# Side-chain requirements for a minibinder against a STAS/SEC14 domain

The binding site on this STAS/SEC14 domain-containing protein from Actinomycetota mixes aromatic rings and methionines with charged side chains. A binder has to cover the oily surface without burying charges that lack a partner. Here a 68-residue minibinder is changed in steps, each making a few swaps in the working design, the best one so far. All structures and binding effects come from computation, not from experiment.

Target sequence: MPATVVYDAPGEVSVRFDEDAAEILVTWTRFGDETVFKACLDVQADLVGSGRARIVIVDTADSTGVPSAKDLDHLTRFVFPRYREGGLEAILTVVPRSARTKMGAMRWVRSGSMWRFPMYEVASVEDARAVIAEKHARSSVS

Starting binder: SKEELIKKGEELKKKLNELIKEGIIKPEEAWFLFLLIAMLDVKELDEGPKKEIVEYVEKAVEIIKKSN

## The front of helix 2 and the binder's loops

Step 1 swaps Pro27 to Lys, Glu29 to Thr and Leu45 to Trp, and predicted binding is weaker. In the starting design, Glu29 hydrogen-bonds to target Ser98 and forms a salt bridge with target Lys102, while Leu45 rests on target Met114. The variant cannot be placed reliably, so its contacts are unknown.

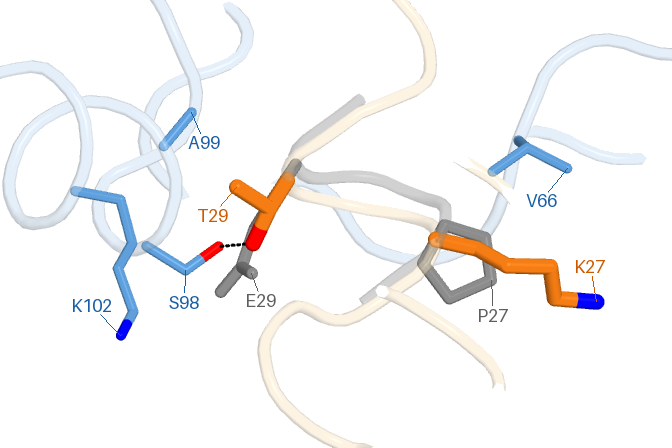
Glu29 to Thr and Pro27 to Lys near target Val66, Ser98 and Lys102, with old side chains gray, new ones orange and target residues blue. In every panel, a dashed line is a polar contact in that particular model; the description keeps to bonds found in a majority of the models.

Step 2, Ile24 to Arg, Ile25 to Arg and Glu29 to Leu, is predicted to weaken binding greatly. No dependable pose emerges, but removing an acid and adding arginines near target Lys102 plausibly turns attraction into repulsion. The starting design stays.

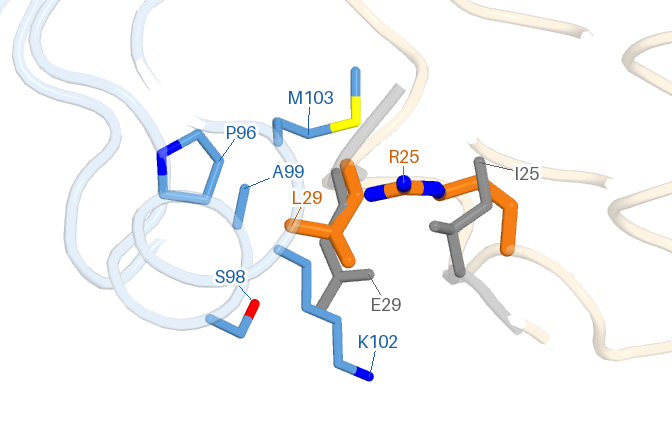
Glu29 to Leu and Ile25 to Arg near target Ser98 and Lys102.

## Helix 3 and the core of the interface

With Glu28 to Gln, Ile63 to Val and Ser67 to Asn, step 3 is expected to give a stronger binder. Gln28 settles against target Thr64 and Pro96, where Glu made only glancing contact. Val63 still meets target Met103 and Met106, and Asn67 keeps the hydrogen bond to the backbone of target Lys102. Binder Glu52 also gains a salt bridge to target Arg110. No single swap can be credited, and all three enter the working design.

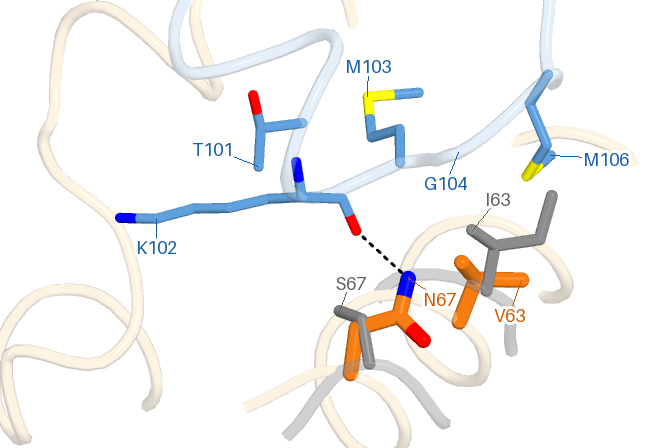
Ile63 to Val and Ser67 to Asn beside target Lys102, Met103 and Met106.

In step 4, Pro27 to Glu, Glu44 to Asn and Ile64 to Trp make predicted binding much weaker. Ile64 lies against target Met103, where a bulky indole may not fit, though without a reliable pose the cause stays open.

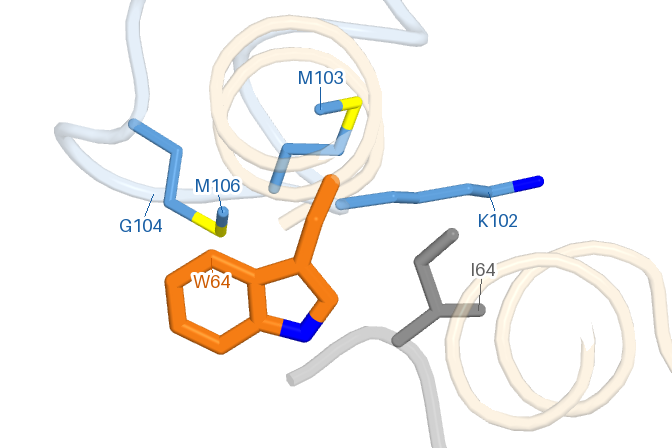
Ile64 to Trp, overlaid on the earlier pose, near target Lys102 and Met103.

Step 5 pairs Met39 to Lys with Asn68 to Gln and is predicted to weaken binding sharply. Met39 sits among target Phe80, Met114, Trp115 and Met119, whereas Asn68 only grazes the target. The new contacts are uncertain, but burying a charge in that oily patch is the likelier problem.

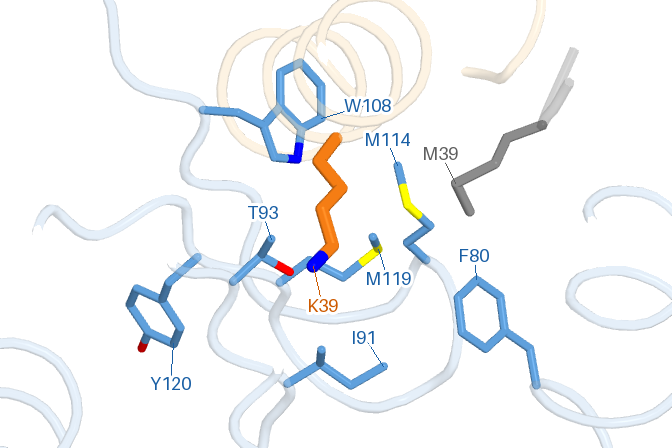
Met39 to Lys, overlaid on the earlier pose, among target Phe80, Met114 and Met119.

Step 6 swaps Pro27 to Ala and Phe32 to Pro, giving weaker predicted binding. The Phe32 ring presses on target Thr93, Trp108 and Glu121, while proline hardly reaches the surface and may also distort the helix. Position 27 skims target Val66 either way.

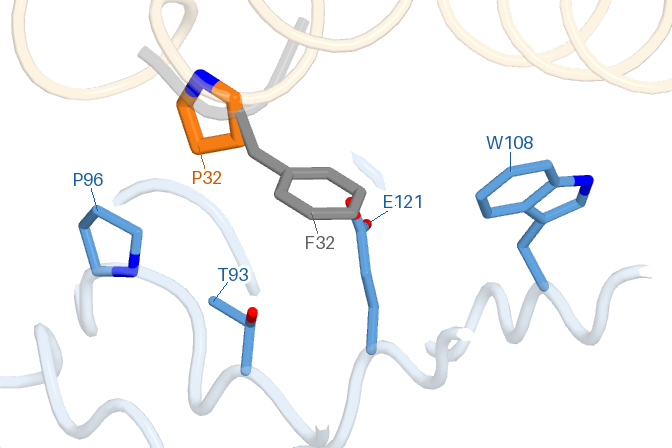
Phe32 to Pro near target Thr93, Trp108 and Glu121.

## The two ends of helix 2

Lys26 to Asn, Pro27 to Leu and Glu44 to Pro, in step 7, are predicted to weaken binding. Leu27 now meets target Val66, and Pro44 meets target Trp115. However, binder Trp31, Phe32 and Met39 lose contact with target Thr93, Trp108 and Trp115, respectively, which suggests that gains at the edges cost some fit in the core.

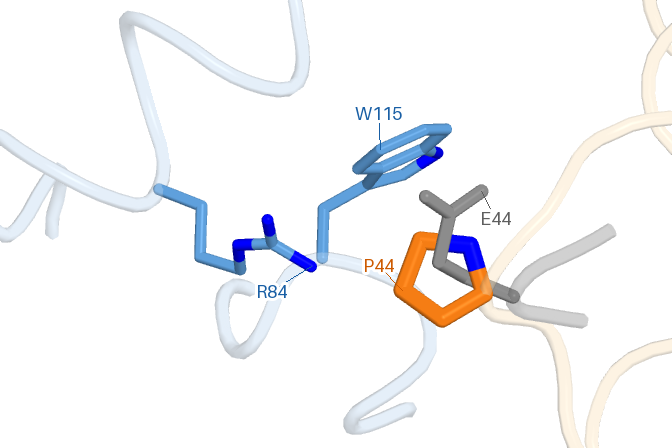
Glu44 to Pro near target Arg84 and Trp115.

Step 8, Gln28 to Met and Glu29 to Asp, leaves predicted binding about the same. Met28 keeps target Thr64 but loses Pro96. The shorter Asp29 gives up the salt bridge to target Lys102, yet hydrogen-bonds to target Ser98 and the Ala99 backbone, which may compensate. Neither swap is kept.

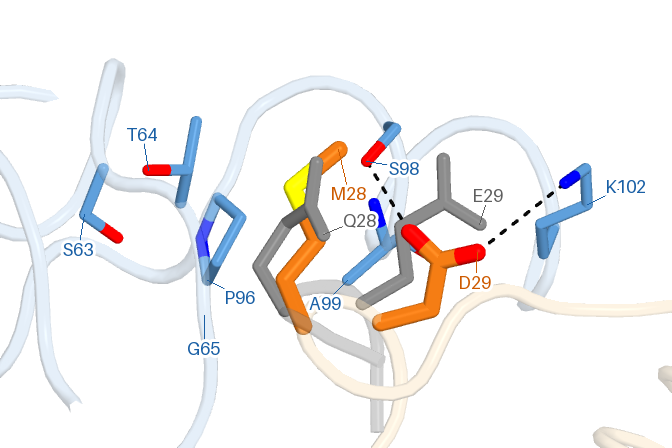
Glu29 to Asp and Gln28 to Met near target Thr64, Ser98 and Ala99.

Step 9 swaps Val42 to Met and Glu44 to Trp, and predicted binding is stronger. Glu44 has no steady partner, whereas Trp44 lies against target Phe80, Arg84 and Phe117. An indole suits such a patch, since it can pack with both aromatic rings and arginine. Met42 keeps target Thr76 and trades Trp115 for Phe80, while binder Leu45, Pro49 and Glu52 take up contact with target Trp115. Both swaps join the working design.

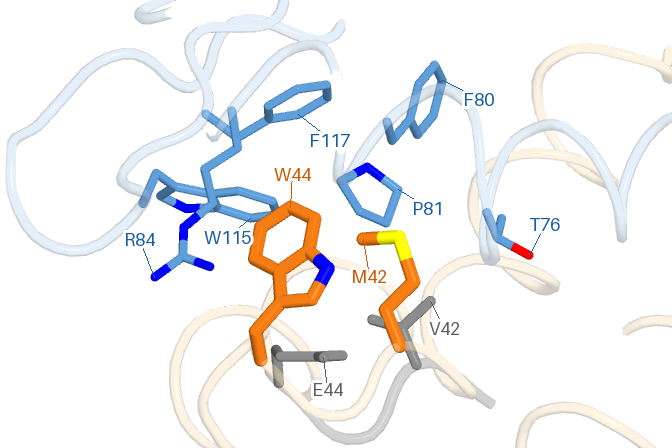
Glu44 to Trp and Val42 to Met beside target Thr76, Phe80, Arg84 and Phe117.

After Glu29 to Asp and Lys59 to Arg in step 10, predicted binding is essentially unchanged. Asp29 again exchanges the salt bridge for a hydrogen bond to the backbone of target Ala99, and Arg59 rests on target Met106 as Lys does. The working design keeps Glu and Lys.

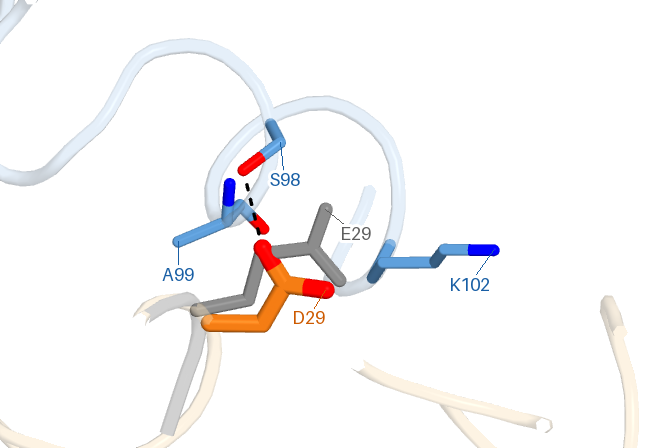
Glu29 to Asp near target Ser98, Ala99 and Lys102.

Step 11 makes Gln28 to Trp and Trp31 to Tyr, with little effect on predicted binding. Trp28 spreads over target Ser63, Thr64 and Gly65. Tyr31 keeps target Thr60, Pro67 and Thr93 and gains the target's Phe31, but loses Val66 and Pro96. Gains and losses may cancel, and neither swap is carried forward.

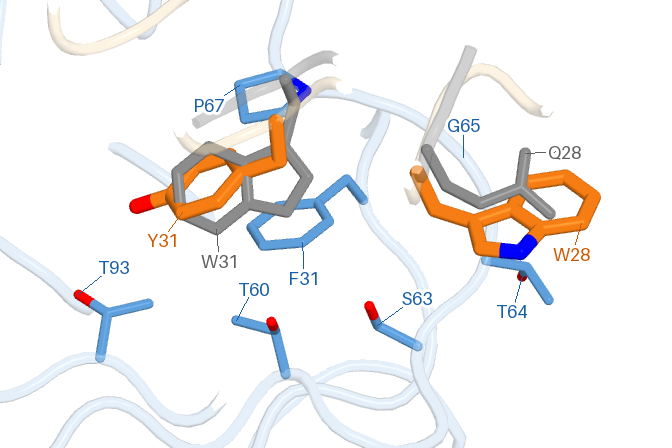
Trp31 to Tyr and Gln28 to Trp near target Phe31, Thr60, Thr64 and Pro67.

## The contact faces of helices 2 and 3

Step 12, Ala38 to Arg and Pro49 to Ala, is predicted to strengthen binding. Ala38 scarcely reaches the target, but Arg38 extends along target Leu72 and Thr76 and forms a salt bridge with Asp73. Ala49 touches target Trp115 as proline does. The arginine seems the likelier contributor, although it is not tested alone. Both swaps are kept.

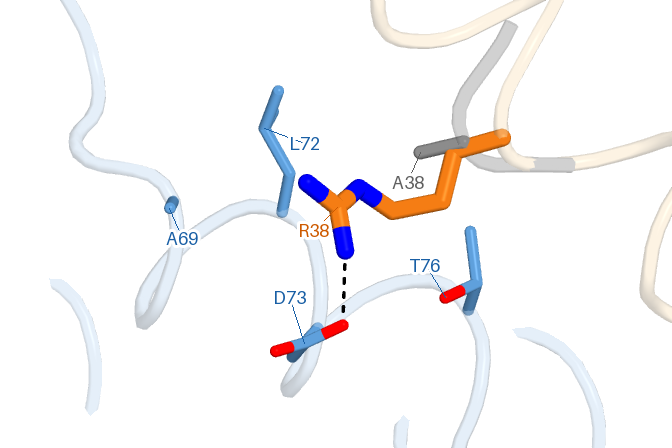
Ala38 to Arg beside target Leu72, Asp73 and Thr76.

With Leu33 to Met, Tyr56 to Met and Ala60 to Asp, the step 13 variant is expected to be a much weaker binder. Tyr56 fits against target Met103, Met106 and Trp108 and hydrogen-bonds to Glu121, all of which Met56 loses. Asp60 also brings a negative charge close to target Glu121. Either change could be costly, while Met33 preserves the contact with target Met103.

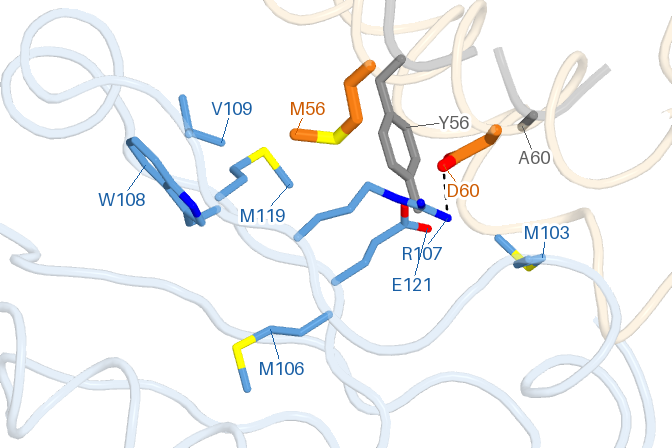
Tyr56 to Met and Ala60 to Asp near target Met103, Met106, Trp108 and Glu121.

Step 14 swaps Leu35 to Glu and Ala49 to Val, and predicted binding is weaker. Leu35 nestles among target Leu72, Leu75 and Phe80. Glu35 loses the phenylalanine and puts a carboxylate beside the leucines, which probably cannot repay the cost of shedding its water. Val49 stays on target Trp115.

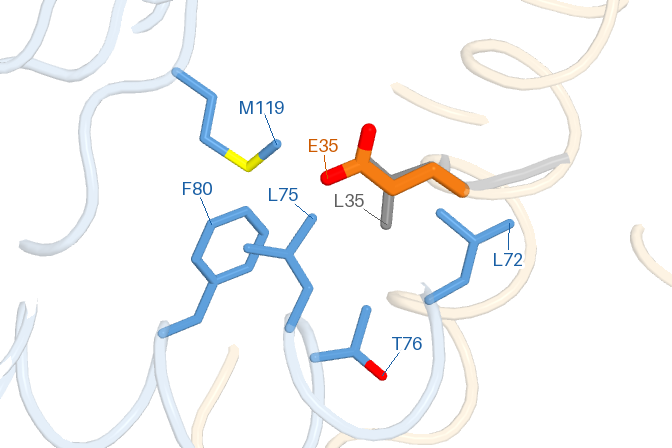
Leu35 to Glu among target Leu72, Leu75 and Phe80.

In step 15, Glu29 to Tyr and Asn68 to Asp are predicted to weaken binding greatly. Tyr29 still lies on target Ser98 and Ala99, but both positions lose target Lys102. Unlike aspartate at position 29, tyrosine makes no hydrogen bond in place of the salt bridge, which may explain part of the loss.

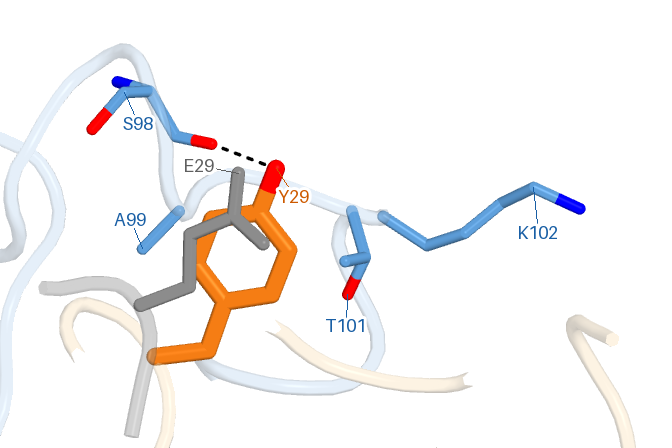
Glu29 to Tyr near target Ser98, Ala99 and Lys102.

Step 16 combines Glu29 to Tyr with Trp31 to Met, and predicted binding is much weaker. Tyr29 leaves target Ser98 and Lys102 and lies on Ala99 and Met103. Met31 keeps most of the tryptophan's partners but loses target Pro96. New hydrogen bonds from binder Gln28 evidently do not compensate. Tyr29, shared with the previous step, is the natural suspect.

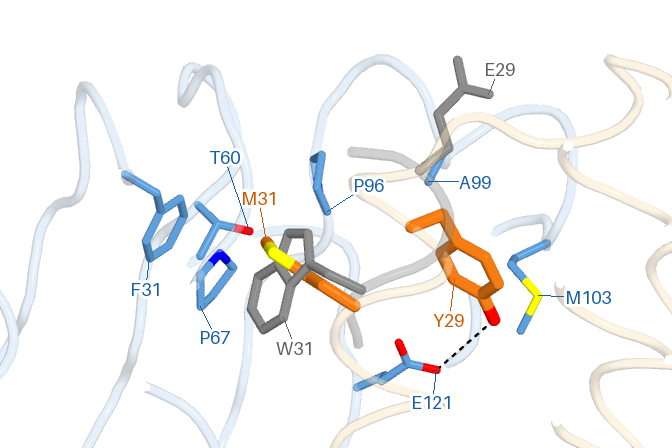
Trp31 to Met and Glu29 to Tyr near target Phe31, Pro96, Ala99 and Met103.

Arg38 to His and Val63 to Leu, in step 17, are expected to give a weaker binder. His38 hydrogen-bonds to target Thr76 but loses the salt bridge to Asp73, probably because it is shorter and mostly neutral. Leu63 retains target Met103 and Met106, though its bulk may disturb binder Tyr56 and Ile64, which both lose contacts.

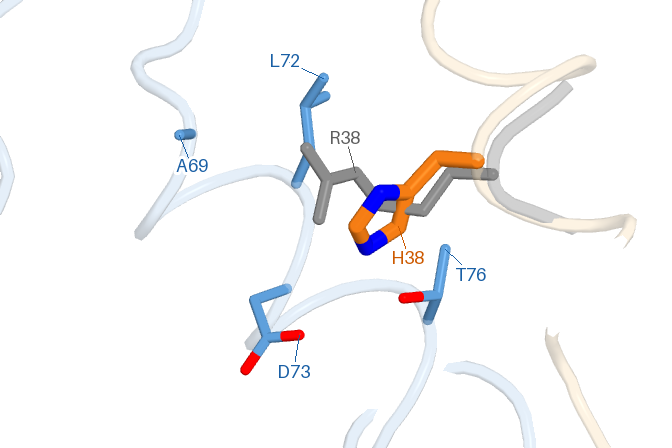
Arg38 to His beside target Leu72, Asp73 and Thr76.

Step 18 swaps Ile24 to Val and Leu35 to Pro, which is predicted to weaken binding. Position 24 loses its backbone hydrogen bond to target Lys102. Pro35 keeps target Leu72 and Leu75 but no longer reaches Phe80, and proline is likely to strain the middle of a helix.

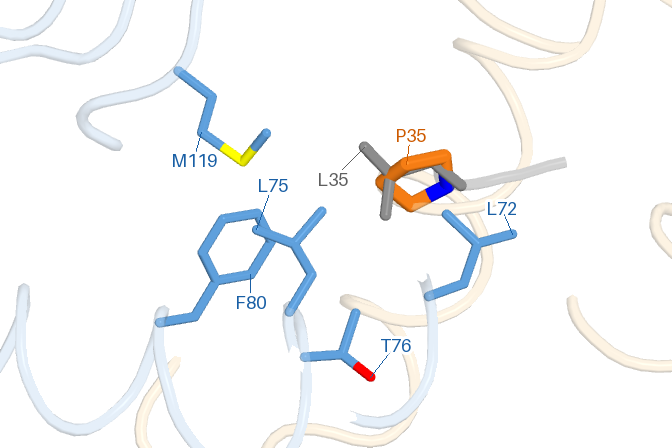
Leu35 to Pro among target Leu72, Leu75 and Phe80.

## The interface as a whole

The best design is the one from step 12, and its predicted binding is much stronger than that of the starting design. It carries Glu28 to Gln, Ala38 to Arg, Val42 to Met, Glu44 to Trp, Pro49 to Ala, Ile63 to Val and Ser67 to Asn.

Final binder: SKEELIKKGEELKKKLNELIKEGIIKPQEAWFLFLLIRMLDMKWLDEGAKKEIVEYVEKAVEVIKKNN

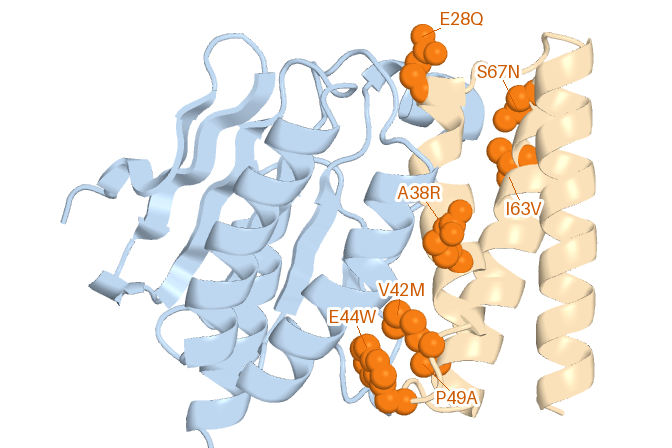
The final complex, with the target pale blue, the binder pale orange and side chains that differ from the start as orange spheres.

Because every step combines swaps, preferences at single positions are inferences. The predictions favor a hydrophobic face on binder helix 2, with aromatic rings at 31 and 32 and nonpolar chains at 35 and 39 against target Leu72, Leu75, Phe80 and Met119. Binder Met42 and Trp44 extend this face over target Phe80 and Phe117. On helix 3, they favor Tyr56, which combines packing with a hydrogen bond to target Glu121, and modest nonpolar side chains at 60, 63 and 64 along target Met103 and Met106.

At the rim, the predictions favor a long, positive side chain at binder position 38 to reach target Asp73, and an acid at 29, either Glu or Asp, beside target Ser98 and Lys102. Position 28 appears to accept varied side chains. They disfavor charges at 35 and 39, an acid at 60, arginines next to target Lys102, bulky rings at 29 and 64, and proline at 32 or 35.